# Interface changes in a minibinder against SsrA-binding protein

The starting design was a 70-residue minibinder that laid two helices and a loop against SsrA-binding protein from the Parcubacteria group. All structures and effects described here came from computation rather than experiment.

Target sequence: MEILNKHSARLYQIIKRLNAGIALTGAEVKSCKAGRVNFVGAYCSLSADGAHMMLKNFYIAPYAPAKREQRAYNPYQERVLLLTKQELSFVFGKLKERGITIIPLRLYTNRRLVKCEIGIARGMKKYDKREKLRKEEFARRKQRLVSR

Starting design: QEEEDEEEEEEAQRRYQALYQALVERLREAGASNEVVDAAISRLAKKGYESVKPSDVEEIVREVLEEYQQ

Predicted complex (target, then binder):
């Protein structure tokens, strides 16, 4: 399974990518594998001491008619991202730079575990967004012509 | 070595996810609100990915249920 945050490439310049574990219940894993997630508005927040990172505003649909999960389940529940101490230290250092945001880039499976790729990113200005979109459109057209 | 590090990381993630699942299940069985569940998840996150143990789950469940008065 692989699900991309399609908005990330249009809104952000990605400086660095990290692969994180993500703490999910069994039901959440099933919803992720079914593609029932939404990246819109999702971002990552590092704790003040740099010891852990949370994925916020990330939607995971409730799975199956599990009555207990439906009753108490929050689809936007904050989730723990699992990073090494070295990775957390690196992010902590990068967050001292102005305009740095950390966003989820994709969910994927690796060896039956759901993983989340996150990007250390900087927001793009409007004219930069238009130029990047034009380049992406041109690259896609070029690739299709070659494939023919 | 890279392969061995990946296996250790995967085992740590599996262990953490099992504790996370147990935490959430215990609180939902107790009728805990989303606010209480979120508080517990935050406390579990503070224990650290590599350091967390089953006793931490027991401690956190007790703490949040007492503090939020279920």
């Amino acid at each position: 399974m692989e699900i991309l945050n399609k908005h990330s490439a249009r809104l952000y310049q990605i400086i660095k990518r990290l692969n994180a574990g993500i703490a999910l219940t069994g039901a959440e894993v099933k919803s992720c594998k079914a593609g029932r997630v939404n990246f819109v508005g999702a971002y990552c927040s590092l704790s003040a001491d740099g010891a852990h990172m949370m994925l916020k505003n990330f939607y995971i649909a409730p799975y199956a008619p599990a009555k207990r999960e439906q009753r108490a389940y929050n689809p936007y529940q904050e989730r723990v991202l699992l990073l090494t101490k070295q990775e957390l230290s690196f992010v902590f250092g990068k967050l001292k730079e102005r305009g740095i945001t950390i966003i989820p880039l994709r969910l994927y499976t690796n060896r039956r575990l759901v993983k989340c790729e996150i990007g250390i990113a900087r927001g793009m200005k409007k004219y930069d967004k238009r130029e990047k979109l034009r380049k992406e459109e041109f690259a896609r057209r070029k690739q299709r012509l070659v494939s023919r | 070595q890279e392969e061995e590090d990946e296996e250790e990381e995967e085992e740590a993630q599996r262990r953490y996810q099992a504790l996370y699942q147990a935490l959430v299940e215990r609180l939902r069985e107790a009728g805990a609100s989303n606010e209480v569940v979120d508080a517990a998840i935050s406390r579990l996150a503070k224990k650290g990915y590599e350091s967390v143990k089953p006793s931490d789950v027991e401690e956190i469940v007790r703490e949040v249920l007492e503090e939020y008065q279920q």

Along the binder's first helix, Glu10 paired with target Arg111, Gln13 and Tyr16 met target Leu82, and Gln17, Tyr20 and Gln21 followed the target segment from Ile22 to Gly26. On the second helix, Ala45 and Lys46 rested against target His52, while Tyr49 in the following loop reached target Leu82. Each mutant was made from, and compared with, the best design so far, termed the parent.

## The first helix and its flanks

The changes E10I and Y20W sharply decreased predicted affinity. In the parent, Glu10 formed a salt bridge with target Arg111, and Tyr20 hydrogen-bonded to target Gln77. The mutant could not be placed reliably on the target, so neither change could be singled out.

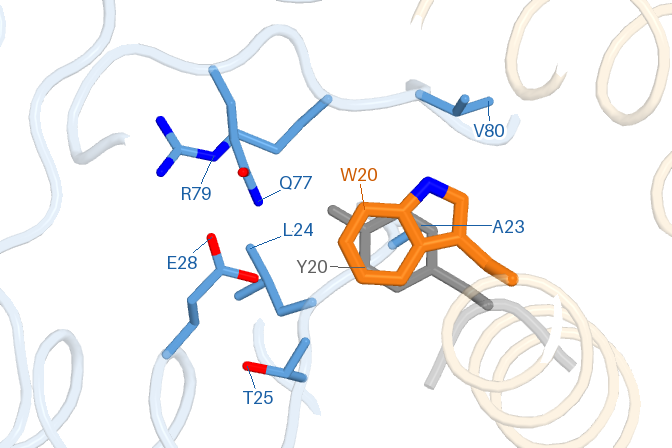
Y20W near target Ala23, Leu24, Thr25 and Gln77, with the old side chain gray, the new one orange and target residues blue. Each close-up shows one of several predicted models, with close polar atoms joined by dashes; the text counts only contacts that most of the models share.

Q21R was computed to be favorable and was carried forward. Gln21 had hydrogen-bonded to the target backbone at Gly26, whereas arginine bonded to the backbone of Leu24 and lay against Leu24 and Thr25. Binder Gln17 also gained a bond to Leu24, suggesting better anchoring of this target loop.

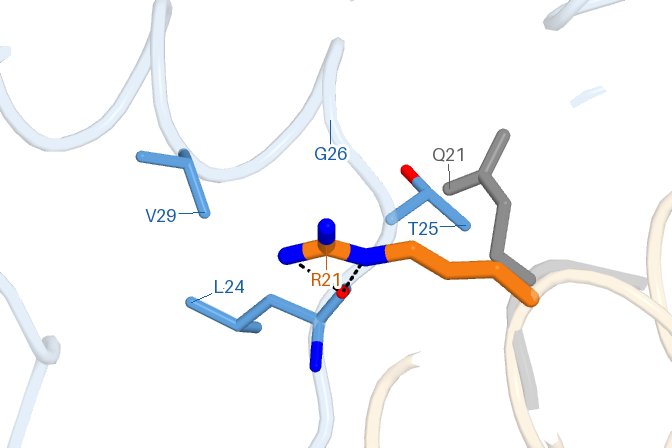
Q21R beside target Leu24, Thr25 and Gly26.

The mutant carrying Q13S, R14K and N34T was predicted to bind more weakly. Serine gave up most of Gln13's packing against target Leu82 and Leu113, and lysine lost Arg14's hydrogen bond to the backbone of target Arg111. Contact between Thr34 and target Ala72 apparently did not compensate.

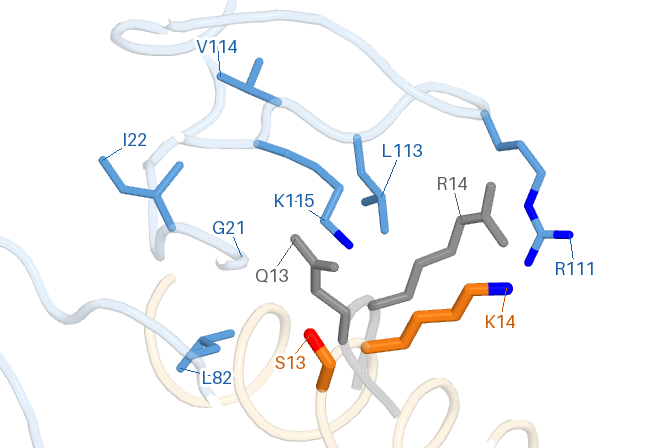
Q13S and R14K facing target Leu82, Arg111 and Leu113.

Together, E9R, E10N and S51E increased predicted affinity, giving a new parent. Arg9 formed a salt bridge with target Glu87 and bonded to the backbone of target Asn19, Asn10 bonded to target Lys115, and Glu51 paired with target Lys85. Better charge matching plausibly helped, although the contributions were not separated.

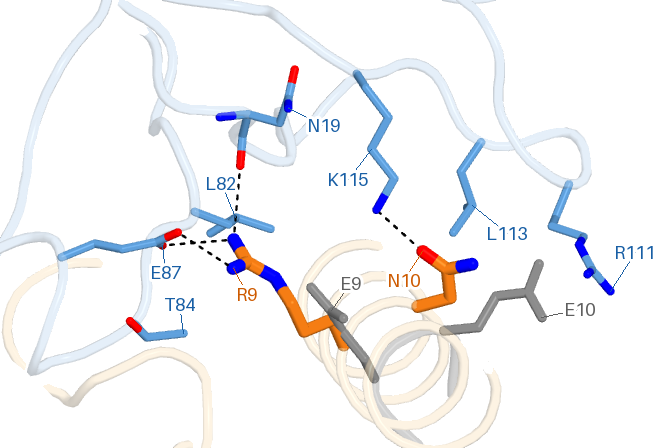
E9R and E10N among target Asn19, Glu87, Leu113 and Lys115.

Q13M with Q17L was expected to enhance affinity, and both changes were kept. Met13 preserved the packing against target Gly21, Leu82 and Leu113, and Leu17 settled against target Ala23. The glutamines' hydrogen bonds were lost, suggesting that nonpolar coverage of this hydrophobic patch was worth more.

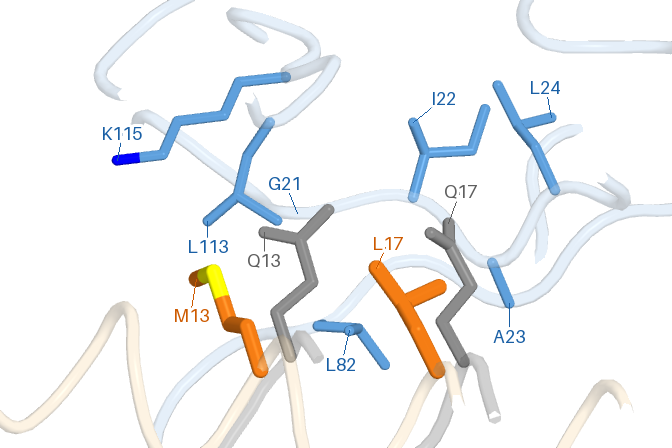
Q13M and Q17L over target Gly21, Ala23, Leu82 and Leu113.

Combining L17Y, R21G and Y49W made binding far less likely, by the model. Tyr17 gained bonds to the target backbone at Ile22 and Val114, but Gly21 abandoned target Leu24 and Thr25, and the binder loop bearing Trp49 lost target Thr84. Glycine may also have destabilized the helix.

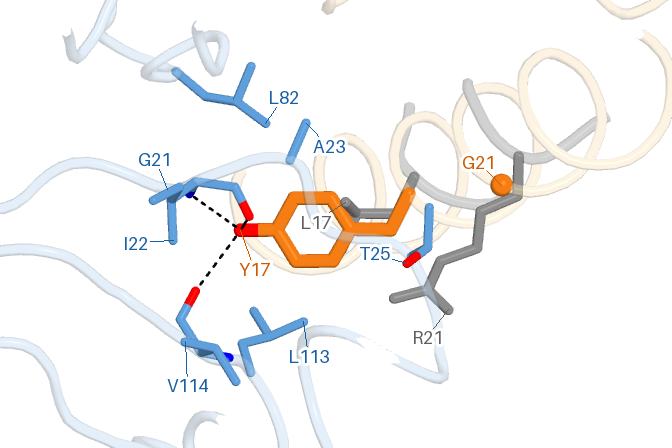
L17Y and R21G near target Ile22, Ala23, Thr25 and Val114.

Y16F left predicted affinity essentially unchanged, and the parent was retained. Phenylalanine kept tyrosine's contact with target Leu82 and added target Val80, so the hydroxyl appeared dispensable.

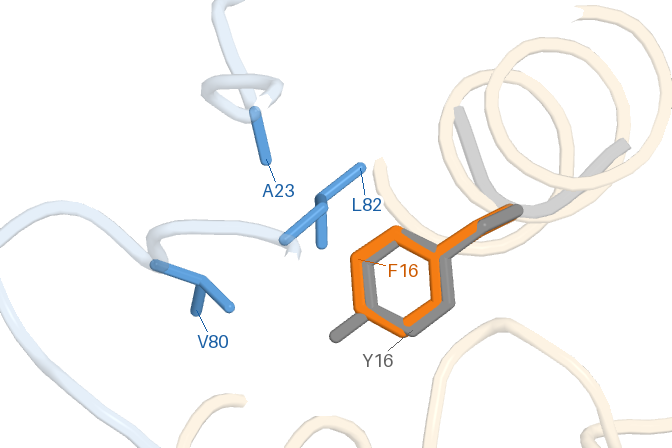
Y16F beside target Ala23, Val80 and Leu82.

The pair E3W and E51K was computed to be neutral and was not adopted. Binder position 3 had little contact with the target in either form. Lys51 replaced a salt bridge to target Lys85 with a nearby like charge, and the contacts did not explain why this was tolerated.

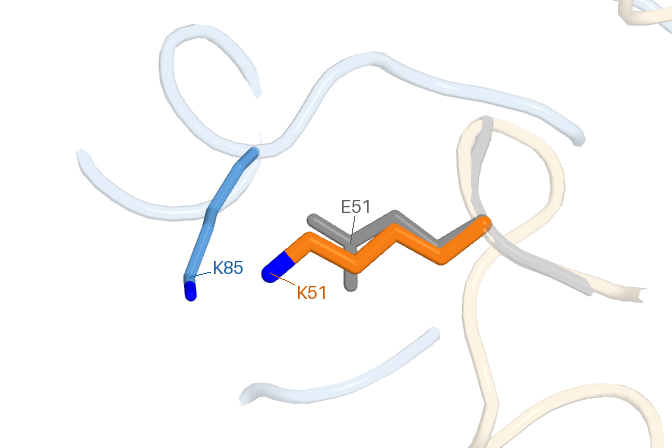
E51K next to target Lys85.

## The surfaces around target His52, Leu82 and Leu113

A45V produced a large decrease in predicted affinity. Valine touched target His52 and Val80 just as alanine had, but binder Lys46 lost His52 and binder Glu50 lost target Thr84. The branched side chain probably held the second helix away from a closely fitting surface.

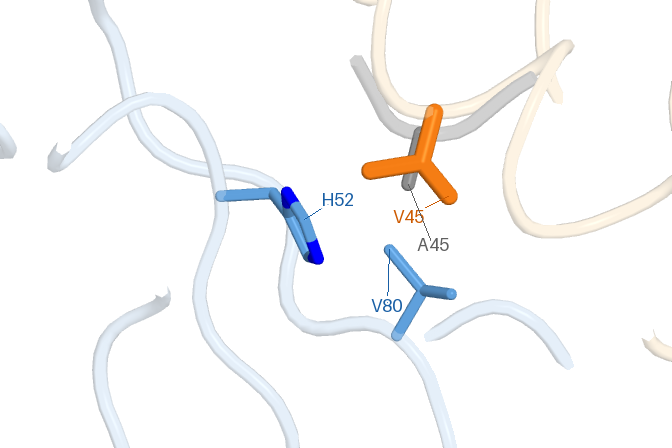
A45V against target His52 and Val80.

With R14F, binding was about as likely as before, by the model, and arginine was kept. Phenylalanine exchanged a hydrogen bond to the backbone of target Arg111 for contact with Arg112 while still touching Leu113, apparently an even trade.

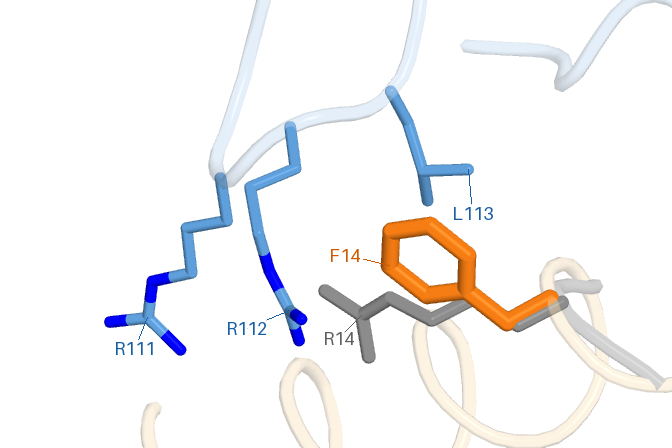
R14F alongside target Arg111, Arg112 and Leu113.

M13N and K46E together were expected to reduce affinity. Of methionine's target partners, Gly21, Leu82 and Leu113, the shorter, polar asparagine retained only Leu82. Glu46 also largely withdrew from target His52, so either change could have been responsible.

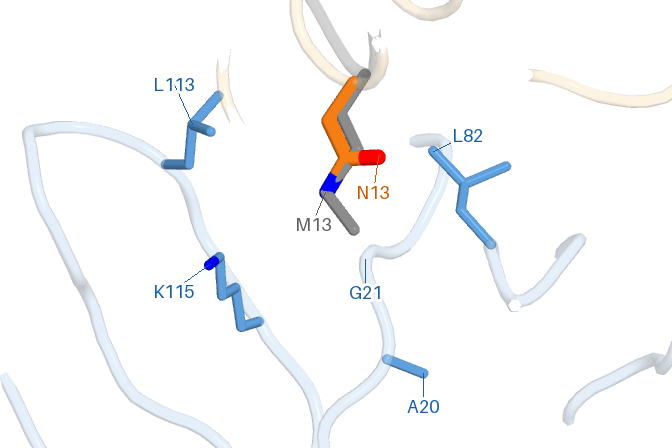
M13N near target Gly21, Leu82 and Leu113.

The mutant with Y20F and R21T was predicted to bind about as tightly as the parent, which it did not replace. Phenylalanine preserved the ring's packing against target Ala23 and Leu24. Threonine lost Arg21's contacts with target Leu24 and Thr25, suggesting that these were not essential alongside Phe20.

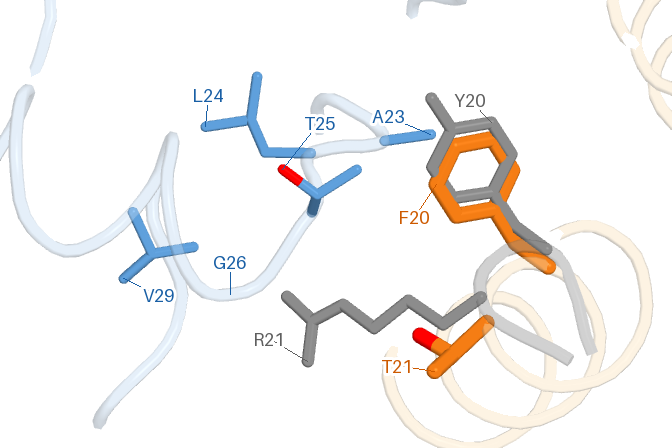
Y20F and R21T along target Ala23, Leu24 and Thr25.

Y49N was computed to be unfavorable. Tyrosine had spanned target Leu82, Leu83 and Thr84, whereas asparagine packed only against Leu82, and neighboring binder Glu50 lost Thr84. A new hydrogen bond to the Leu83 backbone seemed a poor substitute for the ring's broad coverage.

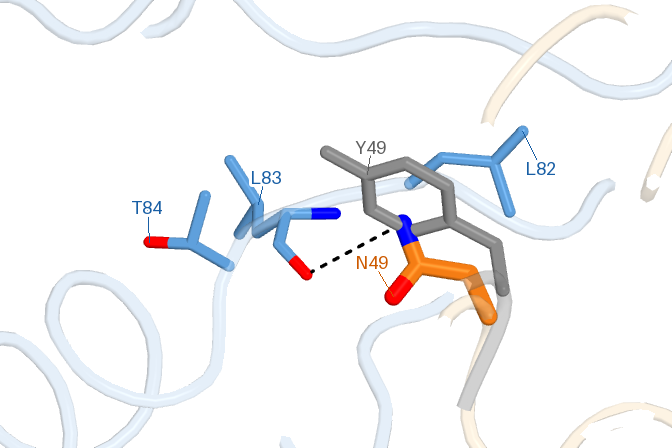
Y49N beside target Leu82, Leu83 and Thr84.

When R21L, A45H and E50H were combined, predicted affinity fell steeply. His45 left target Val80 and reached Ala51, Leu83 and Leu88, while binder positions 21 and 50 disengaged from the target. Crowding at position 45 would agree with A45V, but the accompanying changes left the cause uncertain.

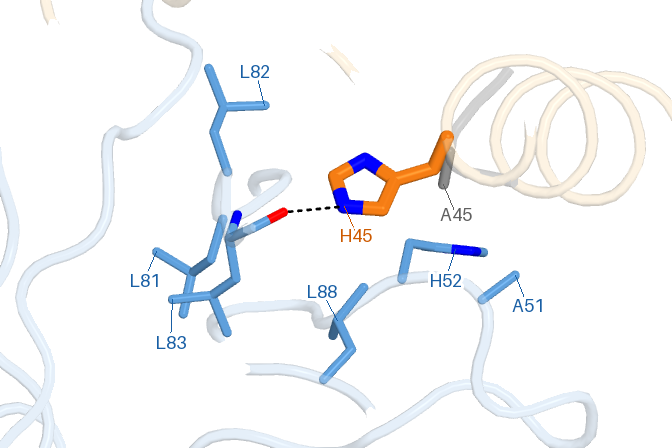
A45H near target Ala51, His52, Leu83 and Leu88, with the old binder laid onto the new pose.

N10K with K46P was far less likely to bind, by the model. Asn10 had bonded to target Lys115 and Lys46 had leaned on target His52, but the mutant yielded no dependable binding geometry. Repulsion between Lys10 and target Lys115, or distortion of the second helix by proline, were plausible causes.

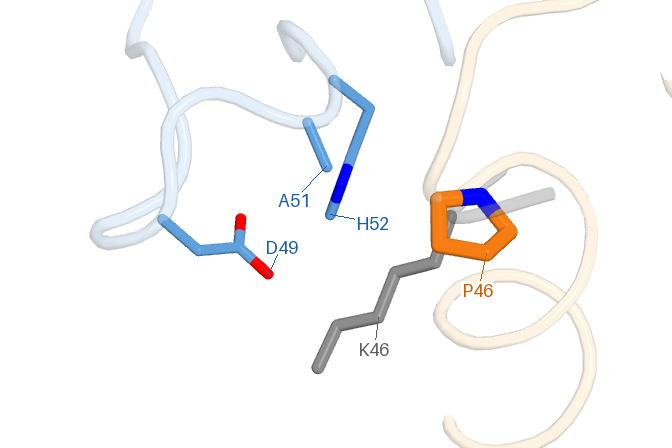
K46P near target Asp49, Ala51 and His52, with the mutant laid onto the parent's pose.

The changes E6D, E7R and A45G decreased predicted affinity. Salt bridges from Glu6 to target Lys115 and from Glu7 to target Arg111 disappeared, and glycine only grazed target His52 and Val80. Both the charge pairs and alanine's methyl group may have mattered.

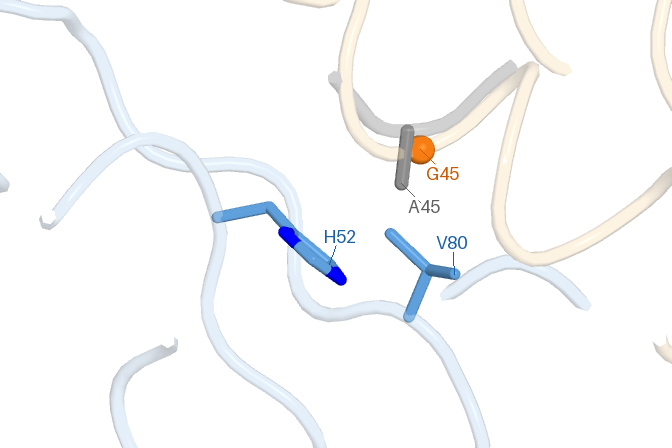
A45G facing target His52 and Val80.

## The target loops at Ala23 and Asp49

L17F, R21L and Y49H together were predicted to weaken binding greatly. Phe17 spread beyond target Ala23 onto Gly21, Ile22 and Leu82, but Leu21 lost the bond to target Leu24, and His49 retained only target Leu82. The binder also shifted, perhaps to accommodate the larger residue at 17, and its salt bridges to target Arg111 and Glu87 broke.

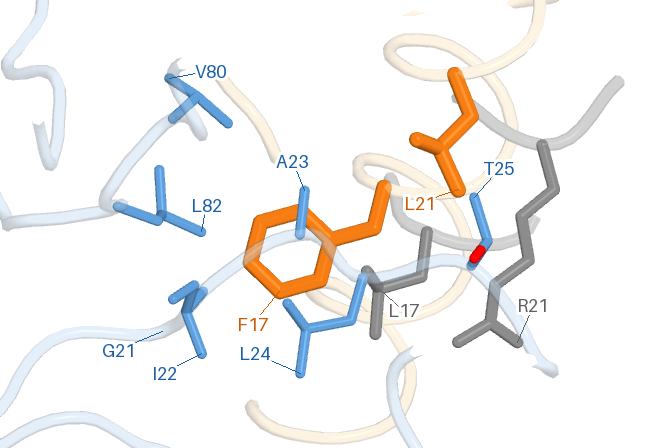
L17F and R21L near target Gly21, Ala23, Thr25 and Leu82.

The mutant combining Y20F, D38K, K46R and V52A was predicted to bind more tightly and was adopted. Phe20 extended the ring's contacts to target Thr25, and Arg46 traded packing against target His52 for a salt bridge with target Asp49. Lys38 only brushed target Glu78, and Ala52 made no lasting contact. The new salt bridge was a plausible contributor, but no change was tested alone.

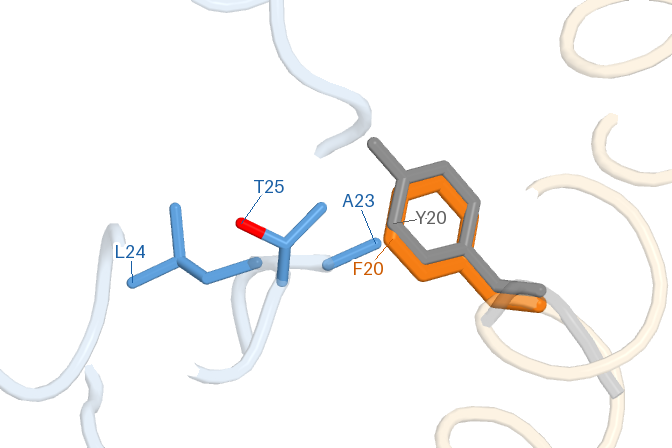
Y20F against target Ala23, Leu24 and Thr25.

## The interface as a whole

This last mutant was the best design overall, with a confidently modelled interface and a predicted affinity far above that of the start. It carried E9R, E10N, Q13M, Q17L, Y20F, Q21R, D38K, K46R, S51E and V52A.

Final design: QEEEDEEERNEAMRRYLALFRALVERLREAGASNEVVKAAISRLARKGYEEAKPSDVEEIVREVLEEYQQ

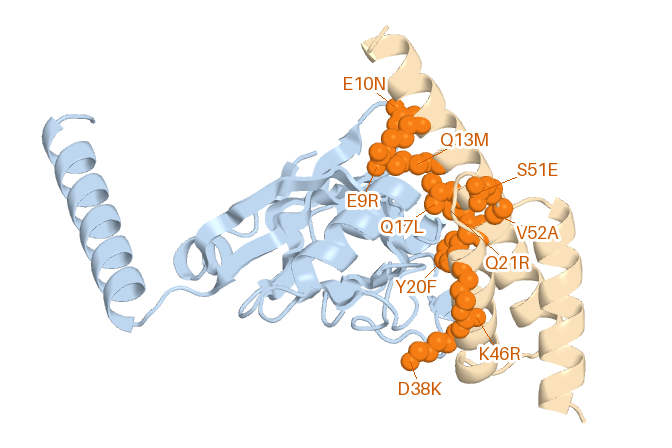
The whole final complex, with the target pale blue, the binder pale orange and side chains that differ from the start as orange spheres.

The predictions favored a nonpolar center, with binder Met13 and Leu17 covering target Gly21, Ala23, Leu82 and Leu113. Tyrosine or phenylalanine served at binder positions 16 and 20, Tyr49 suited the target stretch from Leu82 to Thr84, and the small Ala45 fitted against target His52 and Val80.

Around this center, the predictions favored complementary polar side chains: Arg9 for target Glu87, Asn10 for target Lys115, Glu7 for target Arg111, Arg46 for target Asp49, and Arg21 for the backbone of target Leu24. Of these, only Arg21 was tested alone. Binder positions 3, 14 and 51 appeared tolerant.

The predictions argued most directly against added bulk at binder position 45 and a small polar residue at 49. Short polar residues at 13, aromatic rings at 17, and glycine or proline within the helices also accompanied weaker predicted binding, although always alongside other changes.